Substitutions in a minibinder against an AtuA-like ferredoxin-fold protein

The target, an AtuA-like ferredoxin-fold domain-containing protein from Actinomycetota (possibly a single domain of it): MRKPLGTIAGARSGDKGGDANLGVWVRTPEQYEWLERTLTVEKLKELLPEAAEVTRYELKNLRALNFVLHGLLGEGVASSTRFDPQAKALGEWVRSREIDIPEALL

The starting design, a 66-residue minibinder: SEEEIESAIDMLTDFAEMYVEEKNNGGDEEDEEEAEELKKLTLEEVKKIAEYGYKEEFEKILKLLQ

Folding the sequences together gives this model.
């Protein structure tokens, strides 16, 4: 079903120097297996067009994926001219994006 | 790997901060349940990670969860 990712997933983002991190987590192991298989770096770039260079870390014990968005913030918060210079809104924006979620996971 | 551990610490810090935010701001019953689950998961994983040296980060997370 086409639903916002945030229907089943939490997300939180922030600055990490010139990079941003974006954590995405779910509540069940079944949801995590789907999340890990589906929310690839390529899929994230579709949902968040700003993401150019991304490294994904799989944190199965936390049922979470952490993405590092390299260079998104330039040389850090103090020198950034972008809207949302600390990348605080990225998590909420990603949660609002629609994705096909298996009905069994809803 | 060291990069994976640092990534886990980032997520654990996020979970701890979300717990503090829910505790300070309140929420409905589902939000409180999520916050307590995040706290439990964070405490369990922090104990495992403490063996790998990140003591300052470990202490910071524990203070947030008090």
């Amino acid at each position: 079903m086409r639903k916002p990712l945030g229907t089943i997933a939490g997300a939180r983002s922030g600055d990490k120097g010139g990079d941003a991190n974006l954590g995405v987590w779910v509540r069940t192991p079944e949801q995590y297996e789907w999340l890990e298989r589906t929310l690839t770096v390529e899929k994230l770039k579709e949902l968040l067009p700003e993401a150019a260079e991304v490294t994904r870390y799989e944190l199965k014990n936390l049922r979470a994926l952490n993405f590092v968005l390299h260079g998104l913030l330039g040389e850090g918060v103090a020198s950034s001219t972008r809207f949302d210079p600390q990348a605080k809104a990225l998590g909420e924006w990603v949660r609002s994006r629609e994705i096909d979620i298996p009905e069994a996971l809803l | 790997s060291e990069e994976e551990i640092e990534s886990a610490i980032d997520m654990l810090t996020d979970f701890a901060e979300m717990y503090v935010e829910e505790k300070n701001n309140g929420g409905d019953e589902e939000d409180e349940e999520e916050a307590e689950e995040l706290k439990k998961l964070t405490l369990e994983e922090v104990k495992k990670i403490a063996e790998y040296g990140y003591k300052e980060e470990f202490e910071k997370i524990l203070k947030l969860l008090q």

The site was mostly strand surface, where the target's Gly23, Trp25, Tyr57 and Leu59 combined with the helical Leu62 to offer a largely nonpolar patch. The target also presented the basic Arg12, Lys16, Arg27 and Arg63 and the polar Asn61 and Asn66. The binder met this surface with its first two helices, laying Met11, Phe15 and Met18 against Trp25 and pairing acidic side chains with the basic ones. Every structure and every effect on binding described here was computed, not measured.

Each mutant was compared with the parent sequence, meaning the best design up to that point. Substitutions always refer to the binder.

1. Leu12Arg, in the first helix, was predicted to impair binding severely. Leucine had rested against the target's Leu62, whereas the arginine mutant could not be placed on the target with confidence. A charged group was probably a poor neighbour for that nonpolar side chain, especially on a surface already rich in arginine. The starting design remained the parent sequence.

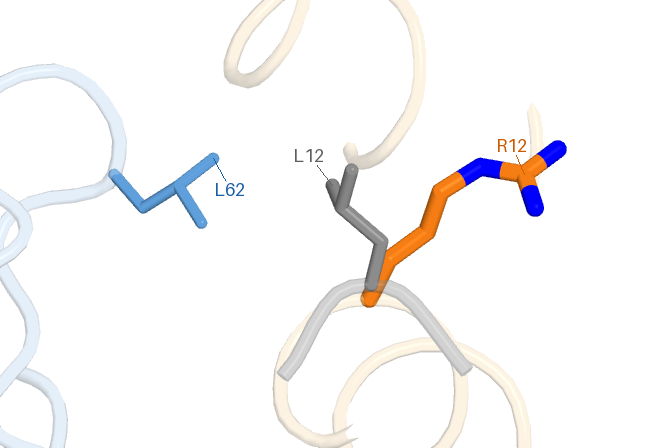
Leu12Arg beside the target's Leu62, with the old side chain in gray, the new one in orange and target residues in blue. Dashes in these pictures mark polar contacts in a single prediction; a bond that most other predictions lack is treated as absent in the text.

2. Glu3Lys, near the start of the first helix, gave a better predicted binder and became the parent sequence. Lysine lay against the target's Tyr57, as glutamate had. The binder's Glu4 now reached that ring too, while its Glu45 lost some contact with the target's Asn61. Lysine's long hydrocarbon stem and positive tip can both suit an aromatic ring, although the contacts did not establish that as the cause.

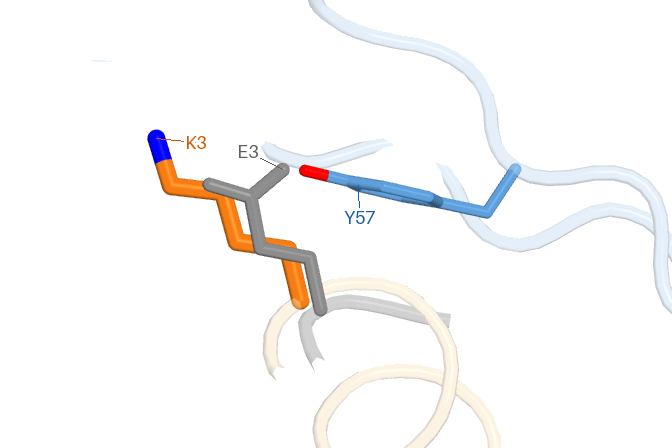
Glu3Lys and the target's Tyr57.

3. With Met11Val, Asp14Ser and Phe15Leu together in the first helix, the modelled interaction got weaker. Valine kept the target's Leu59 and Asn66 and touched Leu62, but did not reach Gly23 or Trp25 as methionine had. Serine stayed beside the target's Arg12 without aspartate's salt bridge to it or hydrogen bond to Asn21. Leucine retained Trp25 but lost Leu62, and the bridge from the binder's Glu37 to the target's Arg63 also disappeared. Smaller side chains may have left the interface underfilled, but no single substitution could be blamed. None was kept.

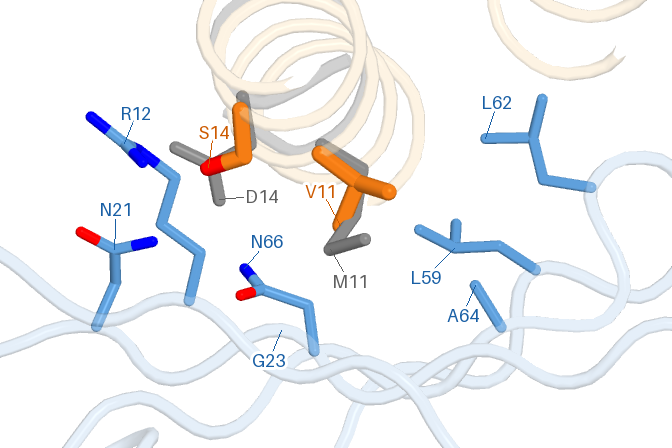
Met11Val and Asp14Ser among target residues including Arg12, Asn21, Gly23, Leu59, Leu62 and Asn66.

4. Leu12Met was predicted to improve binding and was carried forward. Methionine preserved this first-helix contact with the target's Leu62, and the binder's Leu41 gained a contact with Arg63. Set beside the arginine mutant, this suggested that the position needed a nonpolar side chain, and that a flexible, unbranched one let the helices settle more comfortably.

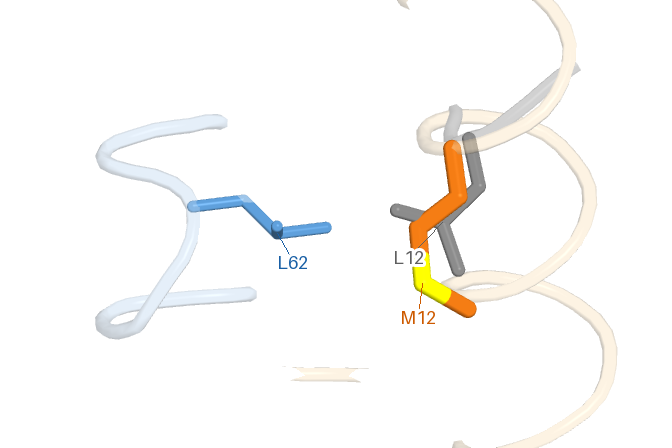
Leu12Met and the target's Leu62.

5. Ala8Val and Phe15Leu in the first helix, combined with Glu37Gln in the second, made a much poorer predicted binder. Alanine had only grazed the target's Leu59 and Leu62; valine pressed against Leu59. Leucine kept phenylalanine's partners, Trp25 and Leu62. Glutamine, having no charge, gave up the salt bridge to the target's Arg63 and hydrogen-bonded to the backbone of Arg27 instead. The binder's Asp14 also lost its bridge to Arg12, and its Leu41 left Arg63. Lost charge pairing was a plausible cause, though crowding or the missing aromatic ring could have contributed. The parent sequence stayed.

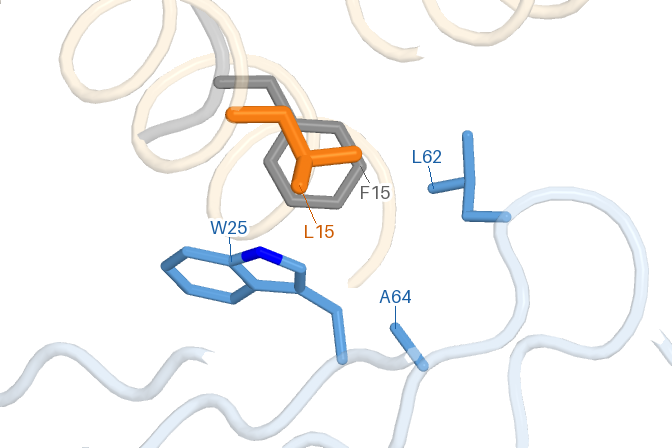
Phe15Leu with the target's Trp25, Leu62 and Ala64.

6. Glu37Asp, in the second helix, left predicted binding essentially unchanged and was not adopted. Aspartate is shorter than glutamate by a methylene group, yet it still formed the salt bridge to the target's Arg63. That long, flexible partner could apparently accommodate either acid.

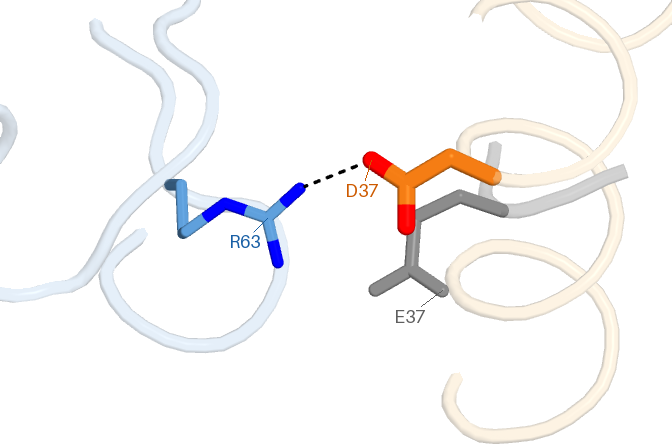
Glu37Asp and the target's Arg63.

7. The modelled interaction got stronger with Met18Glu, which joined the parent sequence. Methionine, in the first helix, had touched the target's Arg12 and Trp25. Glutamate kept the tryptophan contact and formed a salt bridge with the arginine, plausibly a better match for a position between a ring and a positive charge. The binder's Glu17 added contact with Arg12, and its Glu30 formed a bridge to the target's Arg27. Against those gains, the binder's Asp14 lost its bridge to Arg12 and its Leu41 lost contact with Arg63.

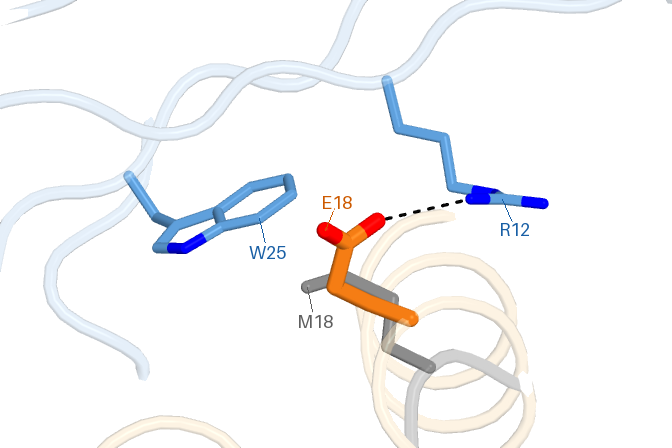
Met18Glu with the target's Arg12 and Trp25.

8. Leu38Asn, in the second helix, produced a far poorer predicted binder and was discarded. Leucine had lain against the target's Trp25; with asparagine, no reliable bound arrangement emerged. A shorter, polar amide probably could not replace leucine's hydrophobic cover for the indole ring.

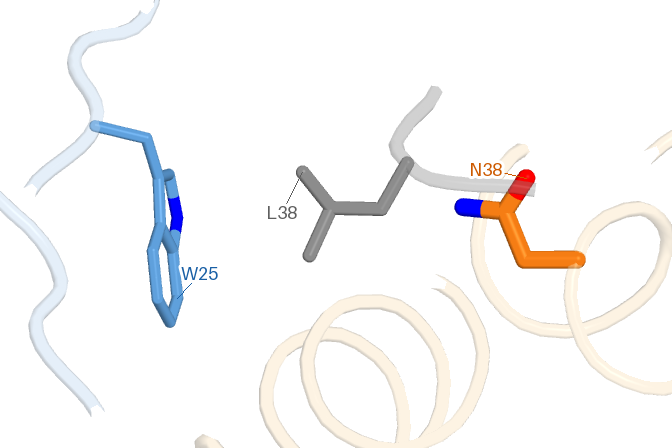
Leu38Asn near the target's Trp25, with the mutant superimposed on the parent's pose.

9. Lys48Ile, further along the second helix, was predicted to impair binding sharply, so the parent sequence stood. Lysine had only brushed the target's Asn61, yet the mutant had no dependable binding geometry. So slight a contact did not explain the loss. The lysine may have mattered to the binder's own structure, or this polar margin may have been unsuited to a hydrophobic residue.

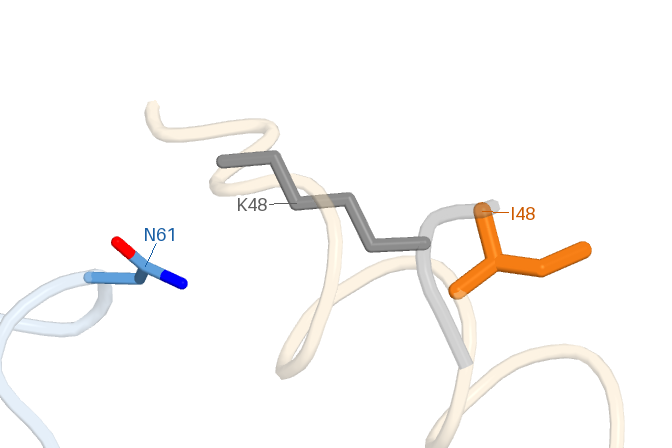
Lys48Ile and the target's Asn61.

10. When Ser7Ala, Asp14Ser and Glu37Asp were combined, the modelled interaction became much weaker and the mutant was dropped. In the parent sequence, Ser7 had touched the target's Tyr57 and hydrogen-bonded to Asn66, Asp14 had touched Arg12 and hydrogen-bonded to Asn21, and Glu37 had paired with Arg63. The mutant's placement was too uncertain to assign new contacts. Glu37Asp alone had been neutral in an earlier parent, which cast suspicion on the first-helix changes or on the combination, without settling the matter.

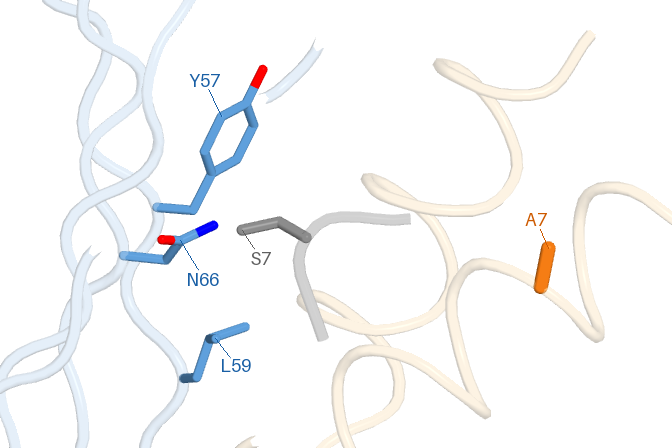
Ser7Ala near the target's Tyr57, Leu59 and Asn66, with the mutant superimposed on the parent's pose.

11. Asp10Asn, in the first helix, was a far poorer predicted binder and was not retained. Aspartate had lain against the target's Lys16 and formed a salt bridge with it, while asparagine held no consistent contact. The binder's Glu30 also let go of Arg27, and its Glu17 lost some contact with Arg12. Because the two side chains are nearly the same size, the result pointed to the negative charge as the important feature.

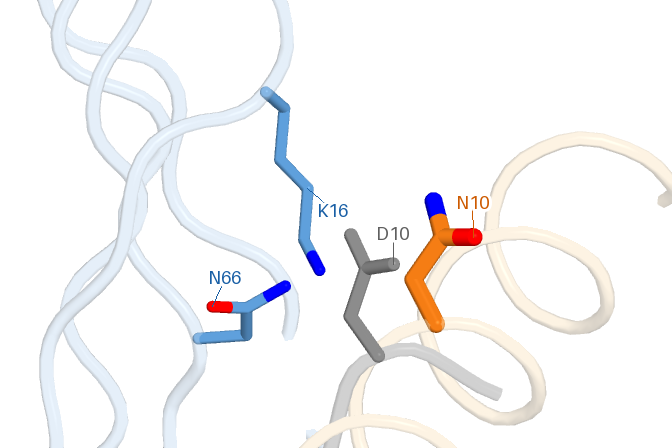
Asp10Asn with the target's Lys16 and Asn66.

12. Ser7Leu, Ala8Gln and Glu37Asp together were predicted to impair binding greatly, and the parent sequence was unchanged. No trustworthy complex was obtained, so only the old contacts were known: serine with the target's Tyr57 and Asn66, alanine lightly with Leu59 and Leu62, and glutamate with Arg63. Enlarging adjacent small residues may have held the first helix away from the target's strands, although neither change was tested alone.

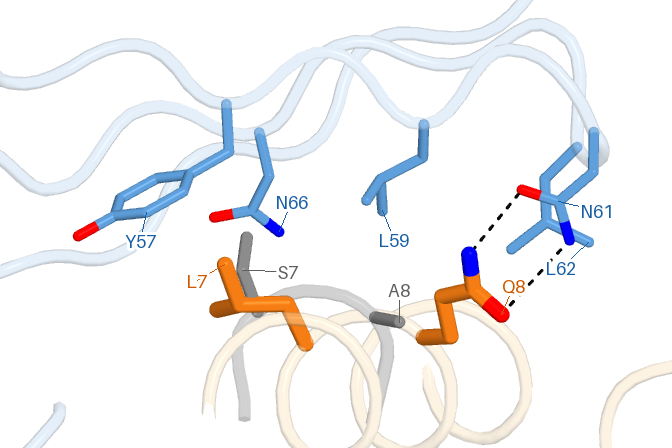
Ser7Leu and Ala8Gln with the target's Tyr57, Leu59, Asn61, Leu62 and Asn66.

13. Lys48Tyr made the modelled interaction far weaker and was set aside. As with isoleucine, replacing the lysine that skimmed the target's Asn61 left the binder without a well-defined position. Both replacements removed a flexible, positively charged side chain, so charge or flexibility may have mattered here, but the interface contacts offered no explanation.

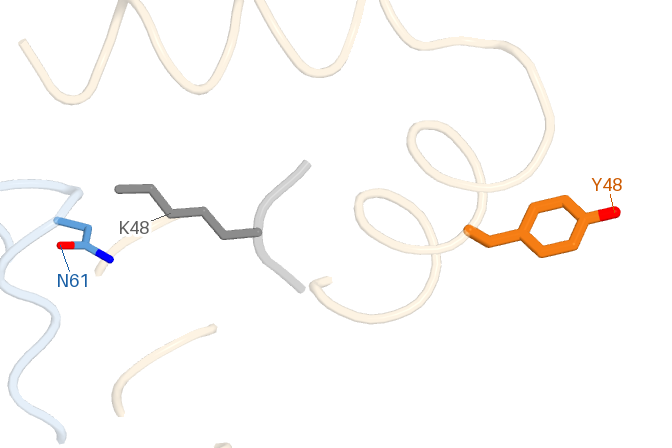
Lys48Tyr near the target's Asn61, with the mutant superimposed on the parent's pose.

14. Glu4Tyr, Ser7Ala and Asp14Ser, all in the first helix, yielded a better predicted binder, and all three entered the parent sequence. Glutamate had touched the target's Tyr57; tyrosine instead lay against Leu59 and hydrogen-bonded to the backbone of Glu58. Alanine stayed close to Tyr57 and Asn66 without serine's hydrogen bond, and Ser14 kept contact with Arg12 but lost the bond to Asn21. The binder's Glu18 and Leu41 added contacts with Arg12 and Arg63, respectively, while its Glu30 lost some contact with Arg27.

Ser7Ala and Asp14Ser had fared very differently in mutant 10, where they accompanied Glu37Asp. The tyrosine may have supplied an anchor that offset the lost hydrogen bonds, but it was never tested alone, and the two mutants also differed at position 37.

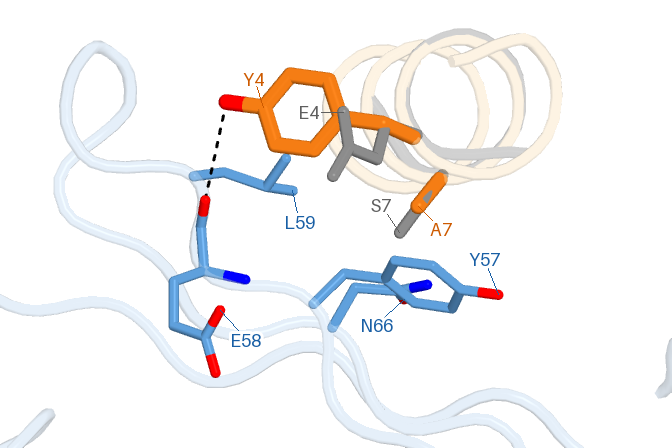
Glu4Tyr and Ser7Ala with the target's Tyr57, Glu58, Leu59 and Asn66.

15. Lys3Phe made no appreciable difference to predicted binding, so lysine stayed. Phenylalanine rested against the target's Tyr57 just as lysine had. A positive charge therefore seemed unnecessary at this end of the first helix, and the earlier gain may have come from removing glutamate or from offering the ring more hydrocarbon surface.

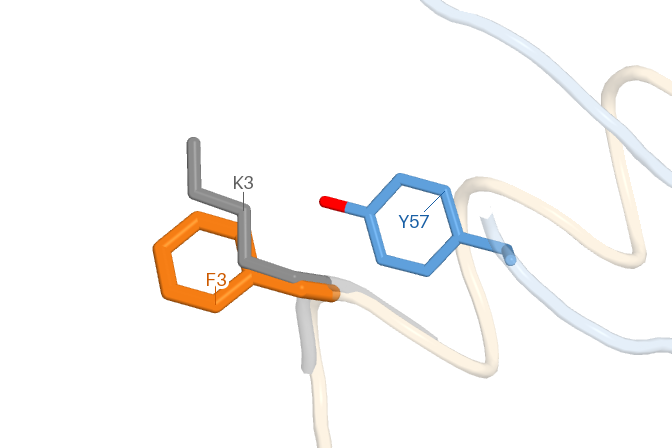
Lys3Phe and the target's Tyr57.

16. Glu37Asp, tried alone in the current parent sequence, left the modelled interaction about as strong as before. The salt bridge to the target's Arg63 again survived the shortening, supporting the view that either acid could serve. Glutamate was retained.

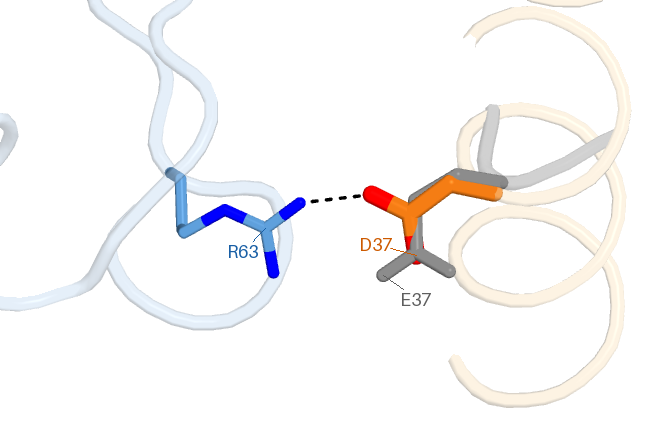
Glu37Asp beside the target's Arg63.

17. Met11Phe was predicted to impair binding heavily and was not carried forward. Phenylalanine kept methionine's contacts with the target's Gly23, Trp25, Leu59, Leu62 and Ala64, and added Asn66. Elsewhere on the first helix, however, Lys3 lost the target's Tyr57, Tyr4 lost its hydrogen bond to Glu58, and Ser14 lost Arg12. The rigid ring probably displaced the helix, so that extra contact locally came at a cost along its length.

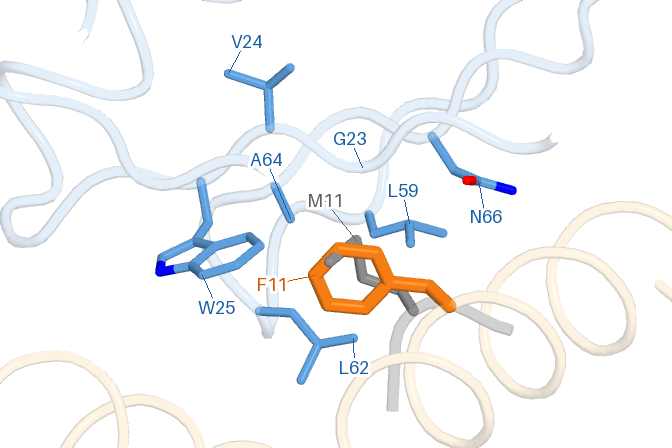
Met11Phe among the target's Gly23, Val24, Trp25, Leu59, Leu62, Ala64 and Asn66.

18. Leu38Phe gave a much poorer predicted binder, leaving the parent sequence in place. Phenylalanine still touched the target's Trp25, but the binder's Glu34 lost its hydrogen bond to that residue. The larger ring may have disturbed the fit of the second helix. Together with the asparagine mutant, this suggested that both size and hydrophobicity mattered.

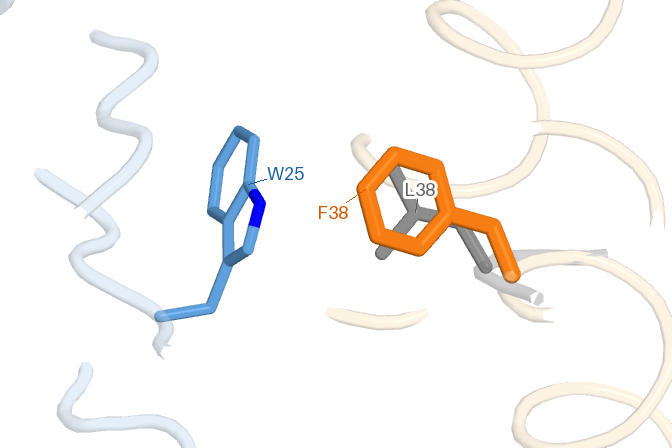
Leu38Phe and the target's Trp25.

19. With Glu17Leu, in the first helix, predicted binding held roughly steady, and the substitution was not kept. Leucine stayed against the target's Arg12 but could not form glutamate's salt bridge. The binder's Glu18 and Glu21 also paired with that arginine, which may have made this charge dispensable.

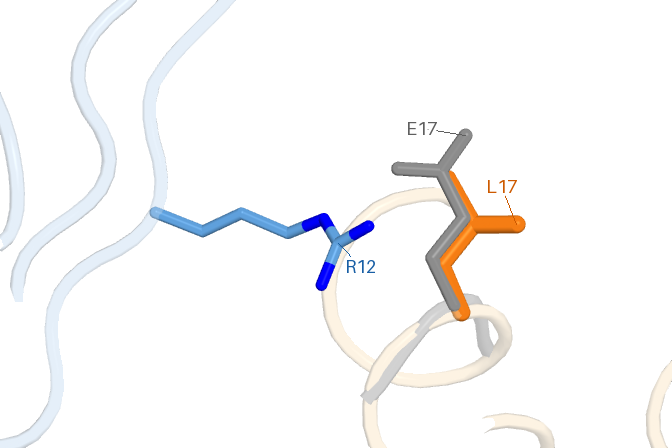
Glu17Leu and the target's Arg12.

The best design overall was mutant 14, which carried Glu3Lys, Glu4Tyr, Ser7Ala, Leu12Met, Asp14Ser and Met18Glu. It was a far better predicted binder than the starting design, and its interface was modelled with confidence.

Its sequence: SEKYIEAAIDMMTSFAEEYVEEKNNGGDEEDEEEAEELKKLTLEEVKKIAEYGYKEEFEKILKLLQ

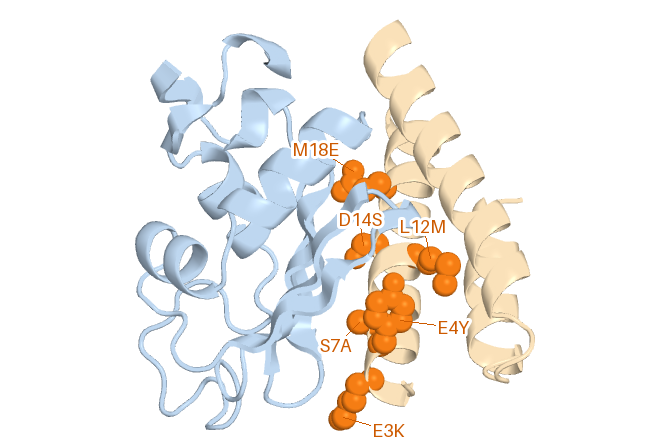
The whole final complex, with the target in pale blue, the binder in pale orange and the side chains that differ from the start as orange spheres.

For this target, the predictions favored a closely fitted nonpolar centre. The binder's Met11 spanned the target's Gly23, Trp25, Leu59, Leu62 and Ala64, with Met12 against Leu62, Leu38 against Trp25 and Phe15 against both. Leu41 added cover for Leu62 and Arg63. Toward the target's Tyr57 and Leu59, the favored binder had lysine or phenylalanine at position 3 and, as a set, Tyr4, Ala7 and Ser14, the last lying by Arg12.

Around that centre, the predictions favored acids facing the target's basic residues, notably Asp10 for Lys16 and Glu18 for Arg12. Either acid served at position 37 opposite Arg63, and the charge at position 17 was optional. The binder's Glu34 held the target's Trp25 and Arg27, and its Glu45 held Asn61, though neither was varied.

The changes to avoid, according to the predictions, were phenylalanine at binder positions 11 or 38, arginine at 12, asparagine at 10 or 38, and isoleucine or tyrosine in place of Lys48. Leucine at 15 and larger residues at 7 and 8 also appeared only in poorer predicted binders, but always alongside other substitutions, so the case against each was less certain.